User: A glutamate on a strand of the bacterial cysteine-rich CPCC protein sits between two arginines of a designed antibody Fv.

Target: MFYPCPCCGYLTRIEEEHGTYGICPVCYWEDDELQYREPDLPGGANDESLNEARVHFKKCGACAPMFVNDVRKPLPDEIPINNKK

Starting antibody: VH: DVQLQESGPSLVKPSQTLSLTCSVTGDSIRNSGWSWIRKFPGNRLEYMGYVRLFGHTKYNPSLKSRISITRDTSKNQYYLDLNSVTTEDTATYYCANRSLKYWGQGTLVTVSA VL: DIVLTQSPATLSVTPGNSVSLSCRASQSISLYVHWYQQKSHESPRLLIKYTSESLSGIPSRFSGSGSGTDFTLSINSVETEDFGMYFCQQVRSSIMTFGGGTKLEIK

Modelled complex:
């Protein structure tokens, strides 16, 4: 019923379609369809591009360093089965 | 089914702060972005800015020194404060979600002495 | 700053005829234009997203085209409920901007 965030991969999205402008509570990525379709595009709803945000998430746990104290760890139901192994 | 409703004064004197409330029903404002837009006499639209999760904001640079958008998730409301208004700020003010799919009905605010 | 210039400012048309509304950007914005309709005493309604992508519930007589700096909203066989204001919007940046609008009115 939930869909993966394009930045962090956790199942935090209610709708399958991108462009809802929903915000992932695990990494703070805002669902901007332009940045999803053009992953190197900065300056949309998110200042960083999707690819930049993915690098930040792996390093610090948020789509940008400024959000590290605002985000949370994924809930058990948000972790995809293939990531649990 | 999201519904938005603006409320606040219809008349503000120059140099005062214009303050408006948007009440949202049908969804929580917690996890989404919420916008203010205004329409001037002559039909020009201006995107003013938005507030999102954790209270983070982005503002139109033309308004940056004068604008504040805040929220209260316990009341499911978000707010516009526009400081130091002039007659040039006379407009119909709309609240809307971040994607501009859902809009309030709009409220006319007149700035005059 | 990305400036959108809409033309004409006012377009008079007899119902049943077709029209085209122009939106020009001050710099390339690829396909990243939305179109809105605003009728009297109503809030704006999204008609077309990303230049040409149709939306559920919007009549098929509305279509969009263009790229780069030149964009067009076409209304095939205008109906009486179509009169009102039409705005283009750039969605290339997080602080969006609107064109000045085109008023579509009965001839």
């Amino acid at each position: 019923m939930f869909y993966p965030c394009p930045c962090c991969g956790y199942l935090t999205r209610i709708e399958e379609e991108h462009g809802t402008y929903g915000i992932c509570p695990v990494c703070y990525w805002e669902d901007d369809e332009l940045q999803y379709r053009e992953p190197d595009l900065p300056g949309g709803a998110n200042d960083e591009s999707l690819n930049e945000a993915r690098v930040h998430f792996k390093k610090c746990g948020a789509c940008a360093p400024m959000f590290v104290n605002d985000v949370r760890k994924p809930l058990p139901d948000e972790i995809p089965i293939n990531n649990k192994k | 089914d999201v519904q938005l409703q603006e409320s606040g004064p219809s008349l503000v004197k120059p140099s005062q702060t214009l303050s408006l409330t948007c009440s949202v029903t049908g969804d929580s404002i917690r996890n989404s972005g919420w916008s203010w837009i205004r329409k001037f006499p002559g039909n020009r639209l201006e995107y003013m800015g938005y507030v999102r999760l954790f209270g983070h904001t982005k503002y139109n640079p033309s308004l940056k020194s004068r604008i504040s958008i805040t929220r209260d998730t316990s009341k499911n409301q978000y707010y516009l404060d526009l400081n130091s208004v002039t007659t040039e700020d006379t407009a119909t003010y709309y609240c809307a979600n971040r994607s501009l799919k859902y809009w309030g009905q709009g409220t006319l605010v007149t700035v005059s002495a | 700053d990305i400036v959108l210039t809409q033309s004409p400012a006012t377009l008079s048309v007899t119902p049943g005829n077709s029209v085209s509304l122009s939106c020009r950007a001050s710099q390339s914005i690829s396909l990243y234009v939305h179109w809105y309709q605003q009728k009297s005493h109503e809030s704006p309604r999204l008609l077309i997203k990303y230049t040409s992508e149709s939306l559920s519930g919007i009549p098929s007589r509305f279509s969009g085209s263009g790229s780069g700096t030149d964009f067009t909203l076409s209304i095939n066989s205008v109906e009486t409920e179509d009169f009102g204001m039409y705005f283009c919007q750039q969605v290339r940046s997080s602080i969006m901007t609107f064109g000045g609008g085109t008023k579509l009115e009965i001839k």

Expert: The structures and binding effects here are model predictions, so experiments might show something different. Numbering is sequential along each chain. HC and LC mark the antibody's heavy and light chains, and unmarked residues are the target's. The parent sequence is the best design so far.

User: Would LC Ser94→Gly be worth keeping?

Expert: Not especially; predicted binding barely changes. The CDR-L3 serine hydrogen-bonds to the Gly44 backbone, which glycine only grazes, so that bond seems dispensable.

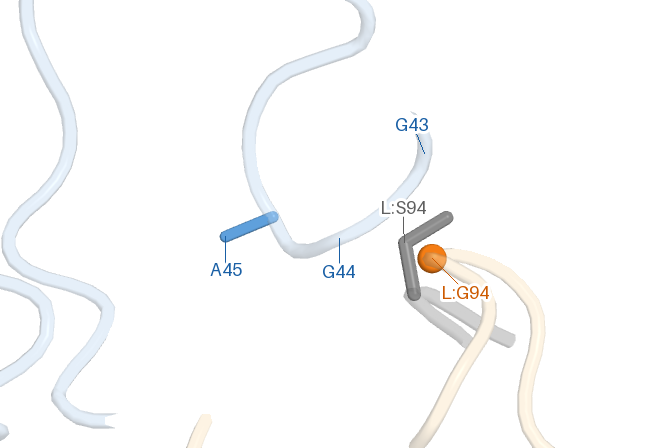
LC Ser94→Gly beside Gly43, Gly44 and Ala45, with the old side chain gray, the new orange and target residues blue. Here and below, any dashes link polar atoms that lie close in one sampled model; the text counts only contacts that most of the models share.

User: What is your verdict on HC Arg52→Pro, HC Arg98→Lys and LC Tyr50→Ser?

Expert: A predicted hindrance. In the parent sequence, both arginines form salt bridges with Glu30, and LC Tyr50 lies against Glu33 and Leu34. The mutant cannot be placed reliably, so its contacts are unknown.

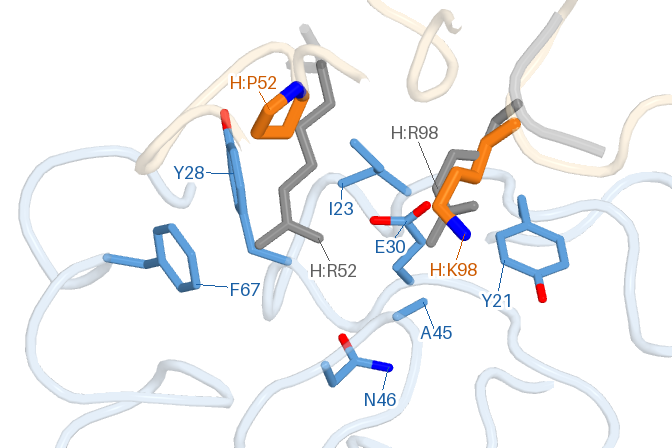
HC Arg52→Pro and HC Arg98→Lys near Tyr21, Tyr28 and Glu30.

User: Is HC Arg98→Leu with LC Lys49→His a gain-of-binding mutant?

Expert: No, it is predicted to lose binding. The original residues pair with Glu30 and Glu33, respectively. Removing positive charge opposite these acids plausibly hurts, though the new pose is uncertain.

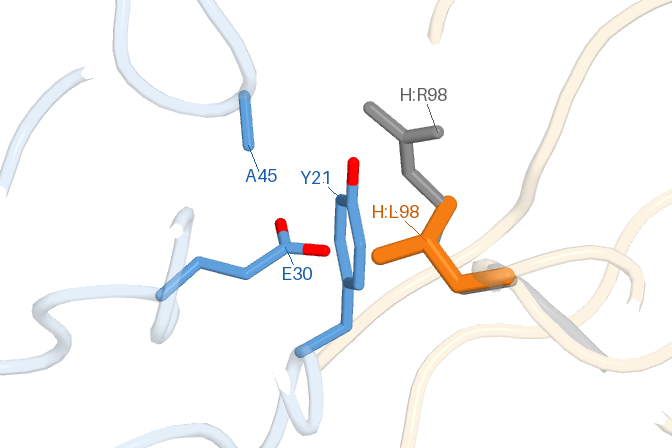
HC Arg98→Leu, overlaid on the earlier pose, near Tyr21 and Glu30.

User: Does HC Lys58→Arg with HC Arg98→Lys leave binding unchanged?

Expert: No, computed binding goes down. Both edits preserve charge, so the original salt bridges, to Asp47 and Glu30, may depend on side-chain shape. There is no dependable pose to confirm this.

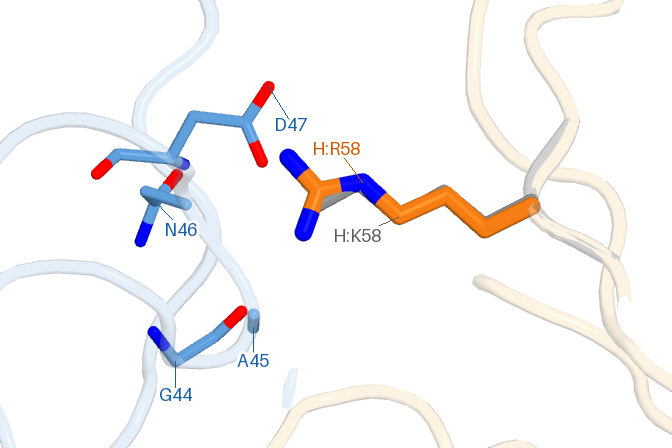
HC Lys58→Arg, overlaid on the earlier pose, near Ala45 and Asp47.

User: Does HC Phe54→Gly bind more tightly than the parent sequence?

Expert: No, about as tightly in the model. The CDR-H2 ring rests on Tyr28 and Asp70. The mutant's placement is unresolved, leaving it unclear why losing the ring costs so little.

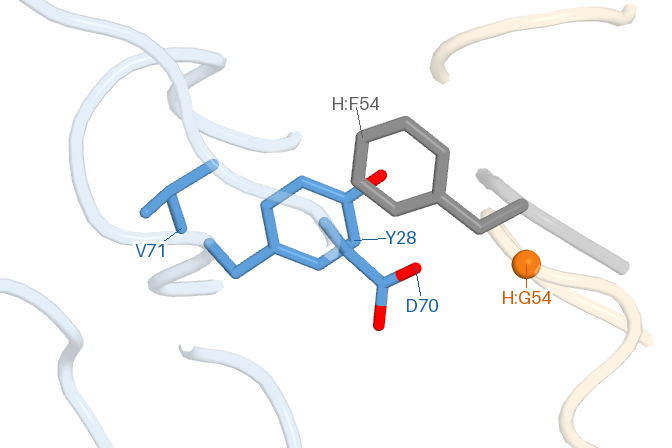
HC Phe54→Gly near Tyr28 and Asp70.

User: Is HC Leu53→Pro predicted to bind more strongly?

Expert: Yes, far more strongly, and it becomes the parent sequence. Proline gives up leucine's packing against Tyr28 but keeps the Ile23 contact and the backbone hydrogen bond to Tyr28. HC Tyr50 gains a hydrogen bond to Glu30 and HC His56 settles against Asp70, while HC Phe54 leaves Tyr28. Proline restricts the backbone, which may hold CDR-H2 in a suitable shape.

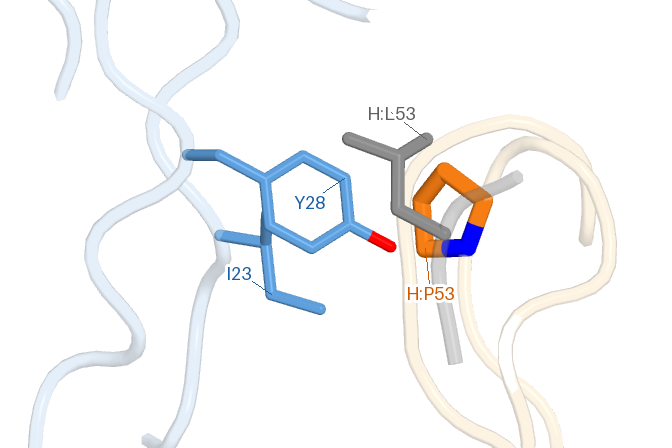
HC Leu53→Pro beside Ile23 and Tyr28.

User: Would HC Arg98→Lys alone be worth adopting?

Expert: No, predicted binding declines sharply. This CDR-H3 residue still lies against Tyr21 but loses its salt bridge to Glu30. Tyr28 also trades contact with HC Arg52 for HC Pro53. Arginine's longer reach and forked tip probably engage Glu30 in a way lysine cannot from here.

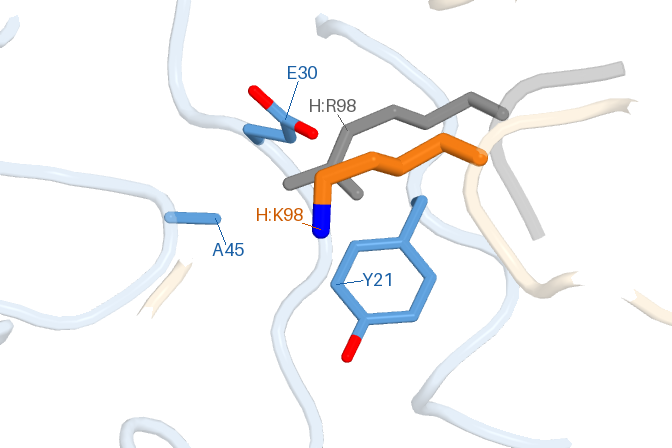
HC Arg98→Lys near Tyr21 and Glu30.

User: Are HC Pro53→Glu, LC Leu31→Pro and LC Tyr32→Thr together a help or a hindrance?

Expert: A large hindrance, by prediction. HC Glu53 keeps proline's contacts, but neighboring CDR-H2 contacts with Glu30, Tyr28 and Asp70 disappear. Both new CDR-L1 residues touch Leu34, yet threonine lacks tyrosine's reach to Leu41 and its hydrogen bonds to Asp32 and the Gln35 backbone. Either loop could be responsible.

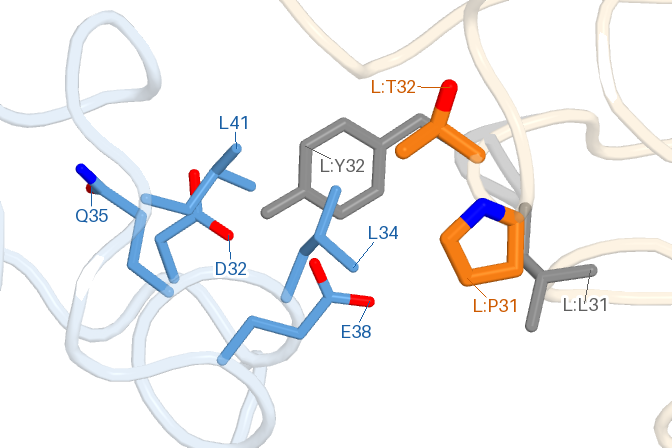
LC Tyr32→Thr and LC Leu31→Pro near Asp32, Leu34 and Leu41.

User: Does HC Tyr50→Leu count as a gain of binding?

Expert: No, the computed effect is neutral. Leucine has no hydroxyl and loses hold of Glu30. New hydrogen bonds, from HC Asn31 to Ile23 and LC Tyr50 to Tyr21, may compensate.

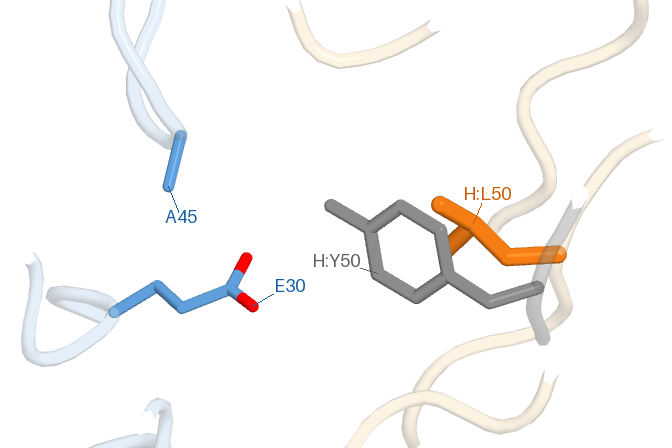
HC Tyr50→Leu near Glu30 and Ala45.

User: Is binding unchanged by HC Asn31→Tyr with HC Arg52→Lys?

Expert: No, predicted binding goes up, and both edits join the parent sequence. Lysine retains arginine's Glu30 salt bridge and its packing against Ile23 and Tyr28. Tyrosine, like asparagine, only brushes Ile23. These contacts do not explain the gain.

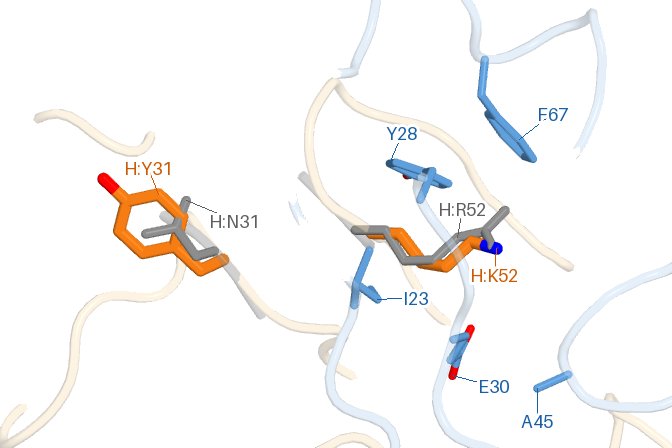
HC Arg52→Lys and HC Asn31→Tyr near Ile23, Tyr28 and Glu30.

User: Do HC Phe54→Tyr, LC Arg92→Val and LC Ser94→Pro tighten binding?

Expert: No, modelled binding is about as tight. HC Tyr54 stays against Asp70, LC Val92 meets Leu34 more closely, and LC Pro94 adds Gly44 to its Ala45 contact. Elsewhere, a salt bridge to Glu17 appears while hydrogen bonds to Ala45 and Glu38 vanish, so gains and losses may cancel.

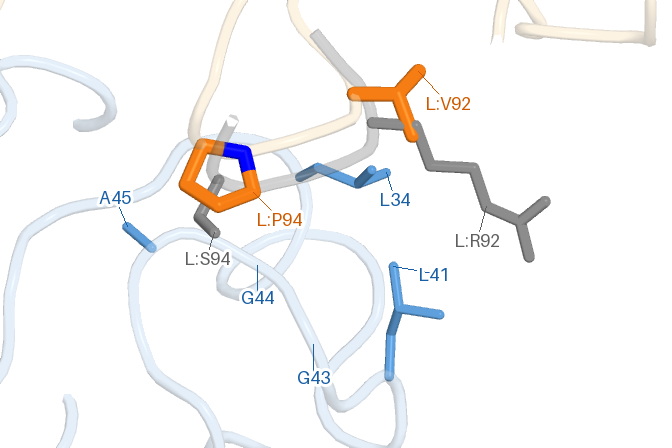
LC Ser94→Pro and LC Arg92→Val near Leu34, Gly44 and Ala45.

User: Is stronger binding predicted for HC Ile29→Met, HC Ser32→Ala and LC Met96→Phe?

Expert: Yes, it appears stronger, and all three are carried forward. LC Phe96 reaches Tyr21, whereas methionine makes no lasting contact. The CDR-H1 edits hardly touch the target, but neighboring HC Tyr31 gains a backbone hydrogen bond with Ile23 and leans on Pro25, and HC Pro53 meets Tyr28. Aromatic packing and loop adjustment could both contribute.

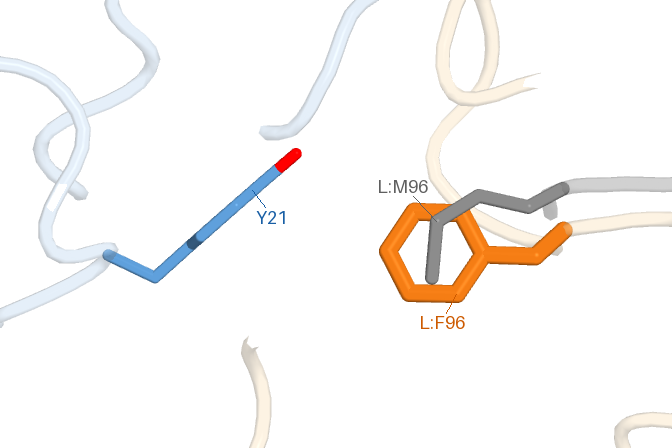
LC Met96→Phe beside Tyr21.

User: Would HC Phe54→Thr be worth keeping?

Expert: No, expected binding falls steeply. Threonine keeps Asp70 and adds Tyr28, but HC Tyr50 loses its hydrogen bond to Glu30, and Tyr28 loses both HC Lys52 packing and the HC Pro53 bond. Since glycine is tolerated in the starting design, the likelier problem is a branched side chain disturbing the loop, rather than the missing ring.

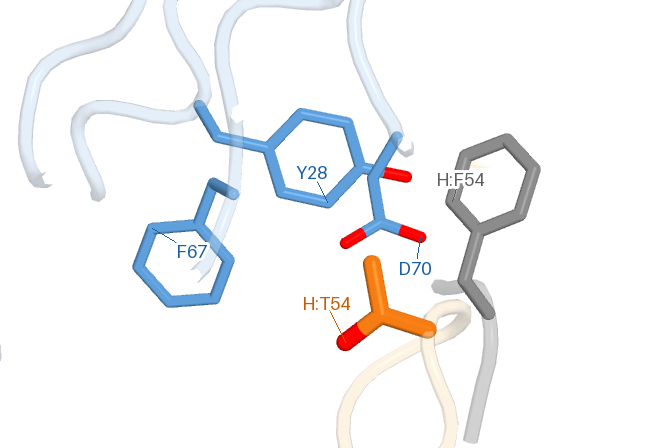
HC Phe54→Thr near Tyr28, Phe67 and Asp70.

User: How do you judge HC Pro53→Ile, LC Arg92→Ile and LC Phe96→Trp?

Expert: As a hindrance to modelled binding. HC Ile53 reaches Pro25 but drops the backbone bond to Tyr28. LC Ile92 forfeits arginine's Leu41 packing and its hydrogen bonds to the Pro42 and Gly43 backbone. LC Trp96 keeps Tyr21, though HC Ser99 loses it. New CDR-H1 contacts apparently fail to offset these losses.

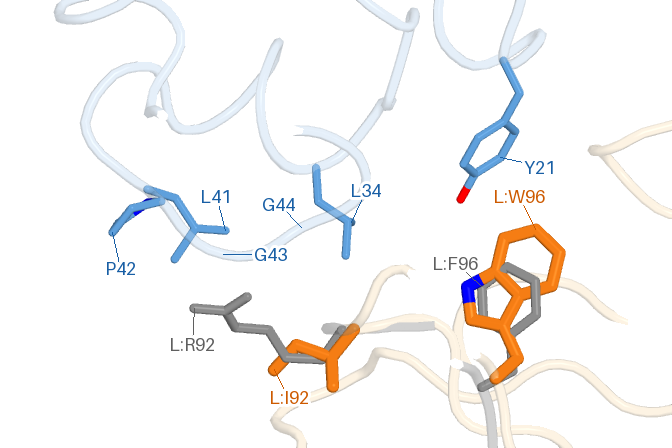
LC Arg92→Ile and LC Phe96→Trp near Tyr21, Leu41, Pro42 and Gly43.

User: Should HC Arg98→Pro be considered a gain-of-binding mutant?

Expert: No, it loses binding in the prediction. Tyr21 packing survives, but uncharged proline cannot pair with Glu30. That loss seems to outweigh a new salt bridge between LC Lys49 and Glu33.

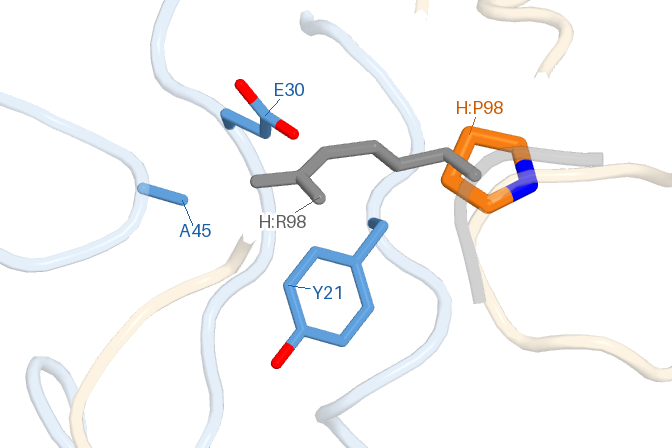
HC Arg98→Pro near Tyr21 and Glu30.

User: Does HC Pro53→Met leave binding as it is?

Expert: No, computed binding drops. Methionine keeps proline's contacts and adds Pro25, while HC Phe54 regains Tyr28. Contacts alone cannot explain the decline; a more flexible backbone might.

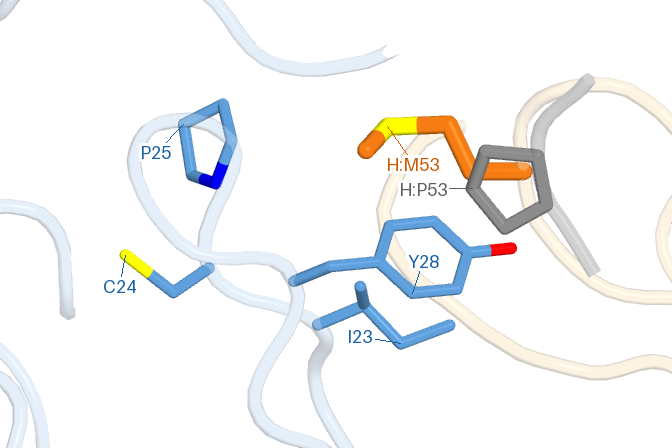
HC Pro53→Met near Ile23, Pro25 and Tyr28.

User: Does the reversal, HC Pro53→Leu, bind more tightly than the parent sequence?

Expert: No, less tightly, as modelled. Leucine keeps Ile23 and the backbone bond but shifts its packing from Tyr28 to Pro25. This again suggests that loop shape matters more here than hydrophobic bulk.

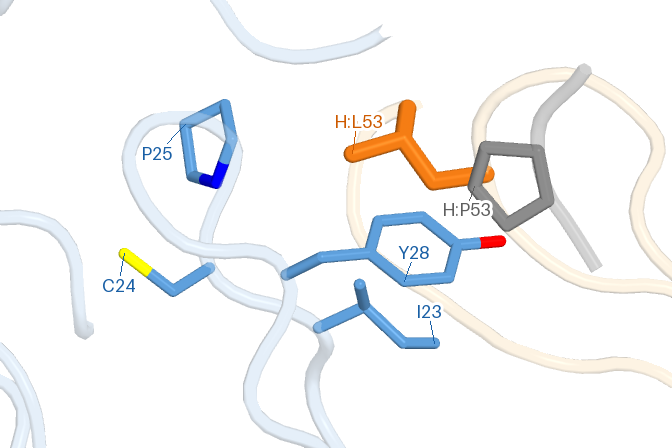
HC Pro53→Leu near Ile23, Pro25 and Tyr28.

User: Is HC Ala32→Ser with LC Glu53→Leu predicted to bind more strongly?

Expert: No, it appears weaker. Leucine removes a CDR-L2 negative charge near Glu33, but also the salt bridge to Arg37, and makes no stable contact itself. HC Ser32, like alanine, skims Ile23. Contacts with Glu30, Ala45 and Leu41 fade elsewhere, and neither edit can be singled out.

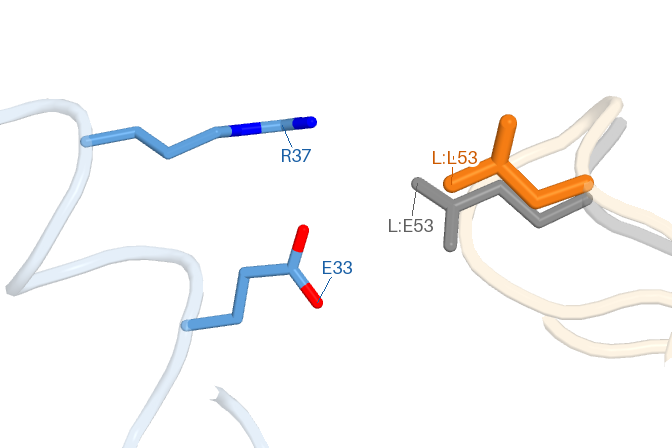
LC Glu53→Leu near Glu33 and Arg37.

User: Which design comes out best, and what does this target want?

Expert: The best carries HC Ile29→Met, HC Asn31→Tyr, HC Ser32→Ala, HC Arg52→Lys, HC Leu53→Pro and LC Met96→Phe. It is predicted to bind far better than the start, with a confidently modelled interface.

Its sequence: VH: DVQLQESGPSLVKPSQTLSLTCSVTGDSMRYAGWSWIRKFPGNRLEYMGYVKPFGHTKYNPSLKSRISITRDTSKNQYYLDLNSVTTEDTATYYCANRSLKYWGQGTLVTVSA VL: DIVLTQSPATLSVTPGNSVSLSCRASQSISLYVHWYQQKSHESPRLLIKYTSESLSGIPSRFSGSGSGTDFTLSINSVETEDFGMYFCQQVRSSIFTFGGGTKLEIK

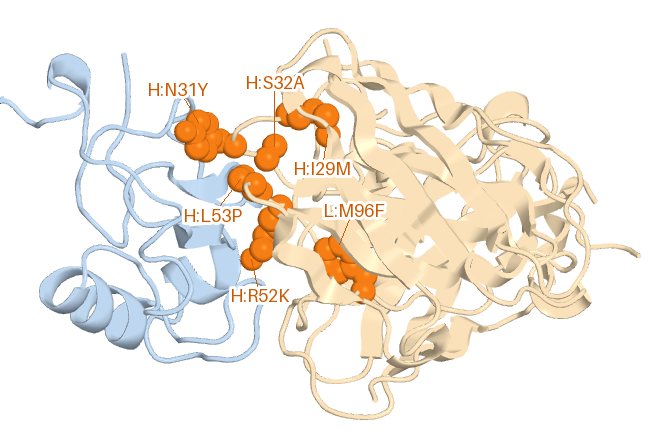
The final complex, target pale blue and antibody pale orange, with changed side chains as orange spheres.

The predictions favor positive charge around Glu30, from HC Arg98 and HC Lys52, and proline at HC 53 against Ile23 and Tyr28. Single edits support HC Arg98 and HC Pro53 most clearly.

Around that core, the favored design sets rings against target rings: HC Tyr31 on Pro25, HC His56 on Tyr28 and Phe67, and LC Phe96 on Tyr21. HC Lys58, LC Lys49 and LC Glu53 pair with Asp47, Glu17 and Arg37, while LC Arg92 bonds to loop backbone. None of these is tested alone.

HC Tyr50 and LC Ser94 look more forgiving. The predictions argue against replacing HC Arg98, even with lysine, trading HC Pro53 for a larger side chain, or putting threonine at HC 54.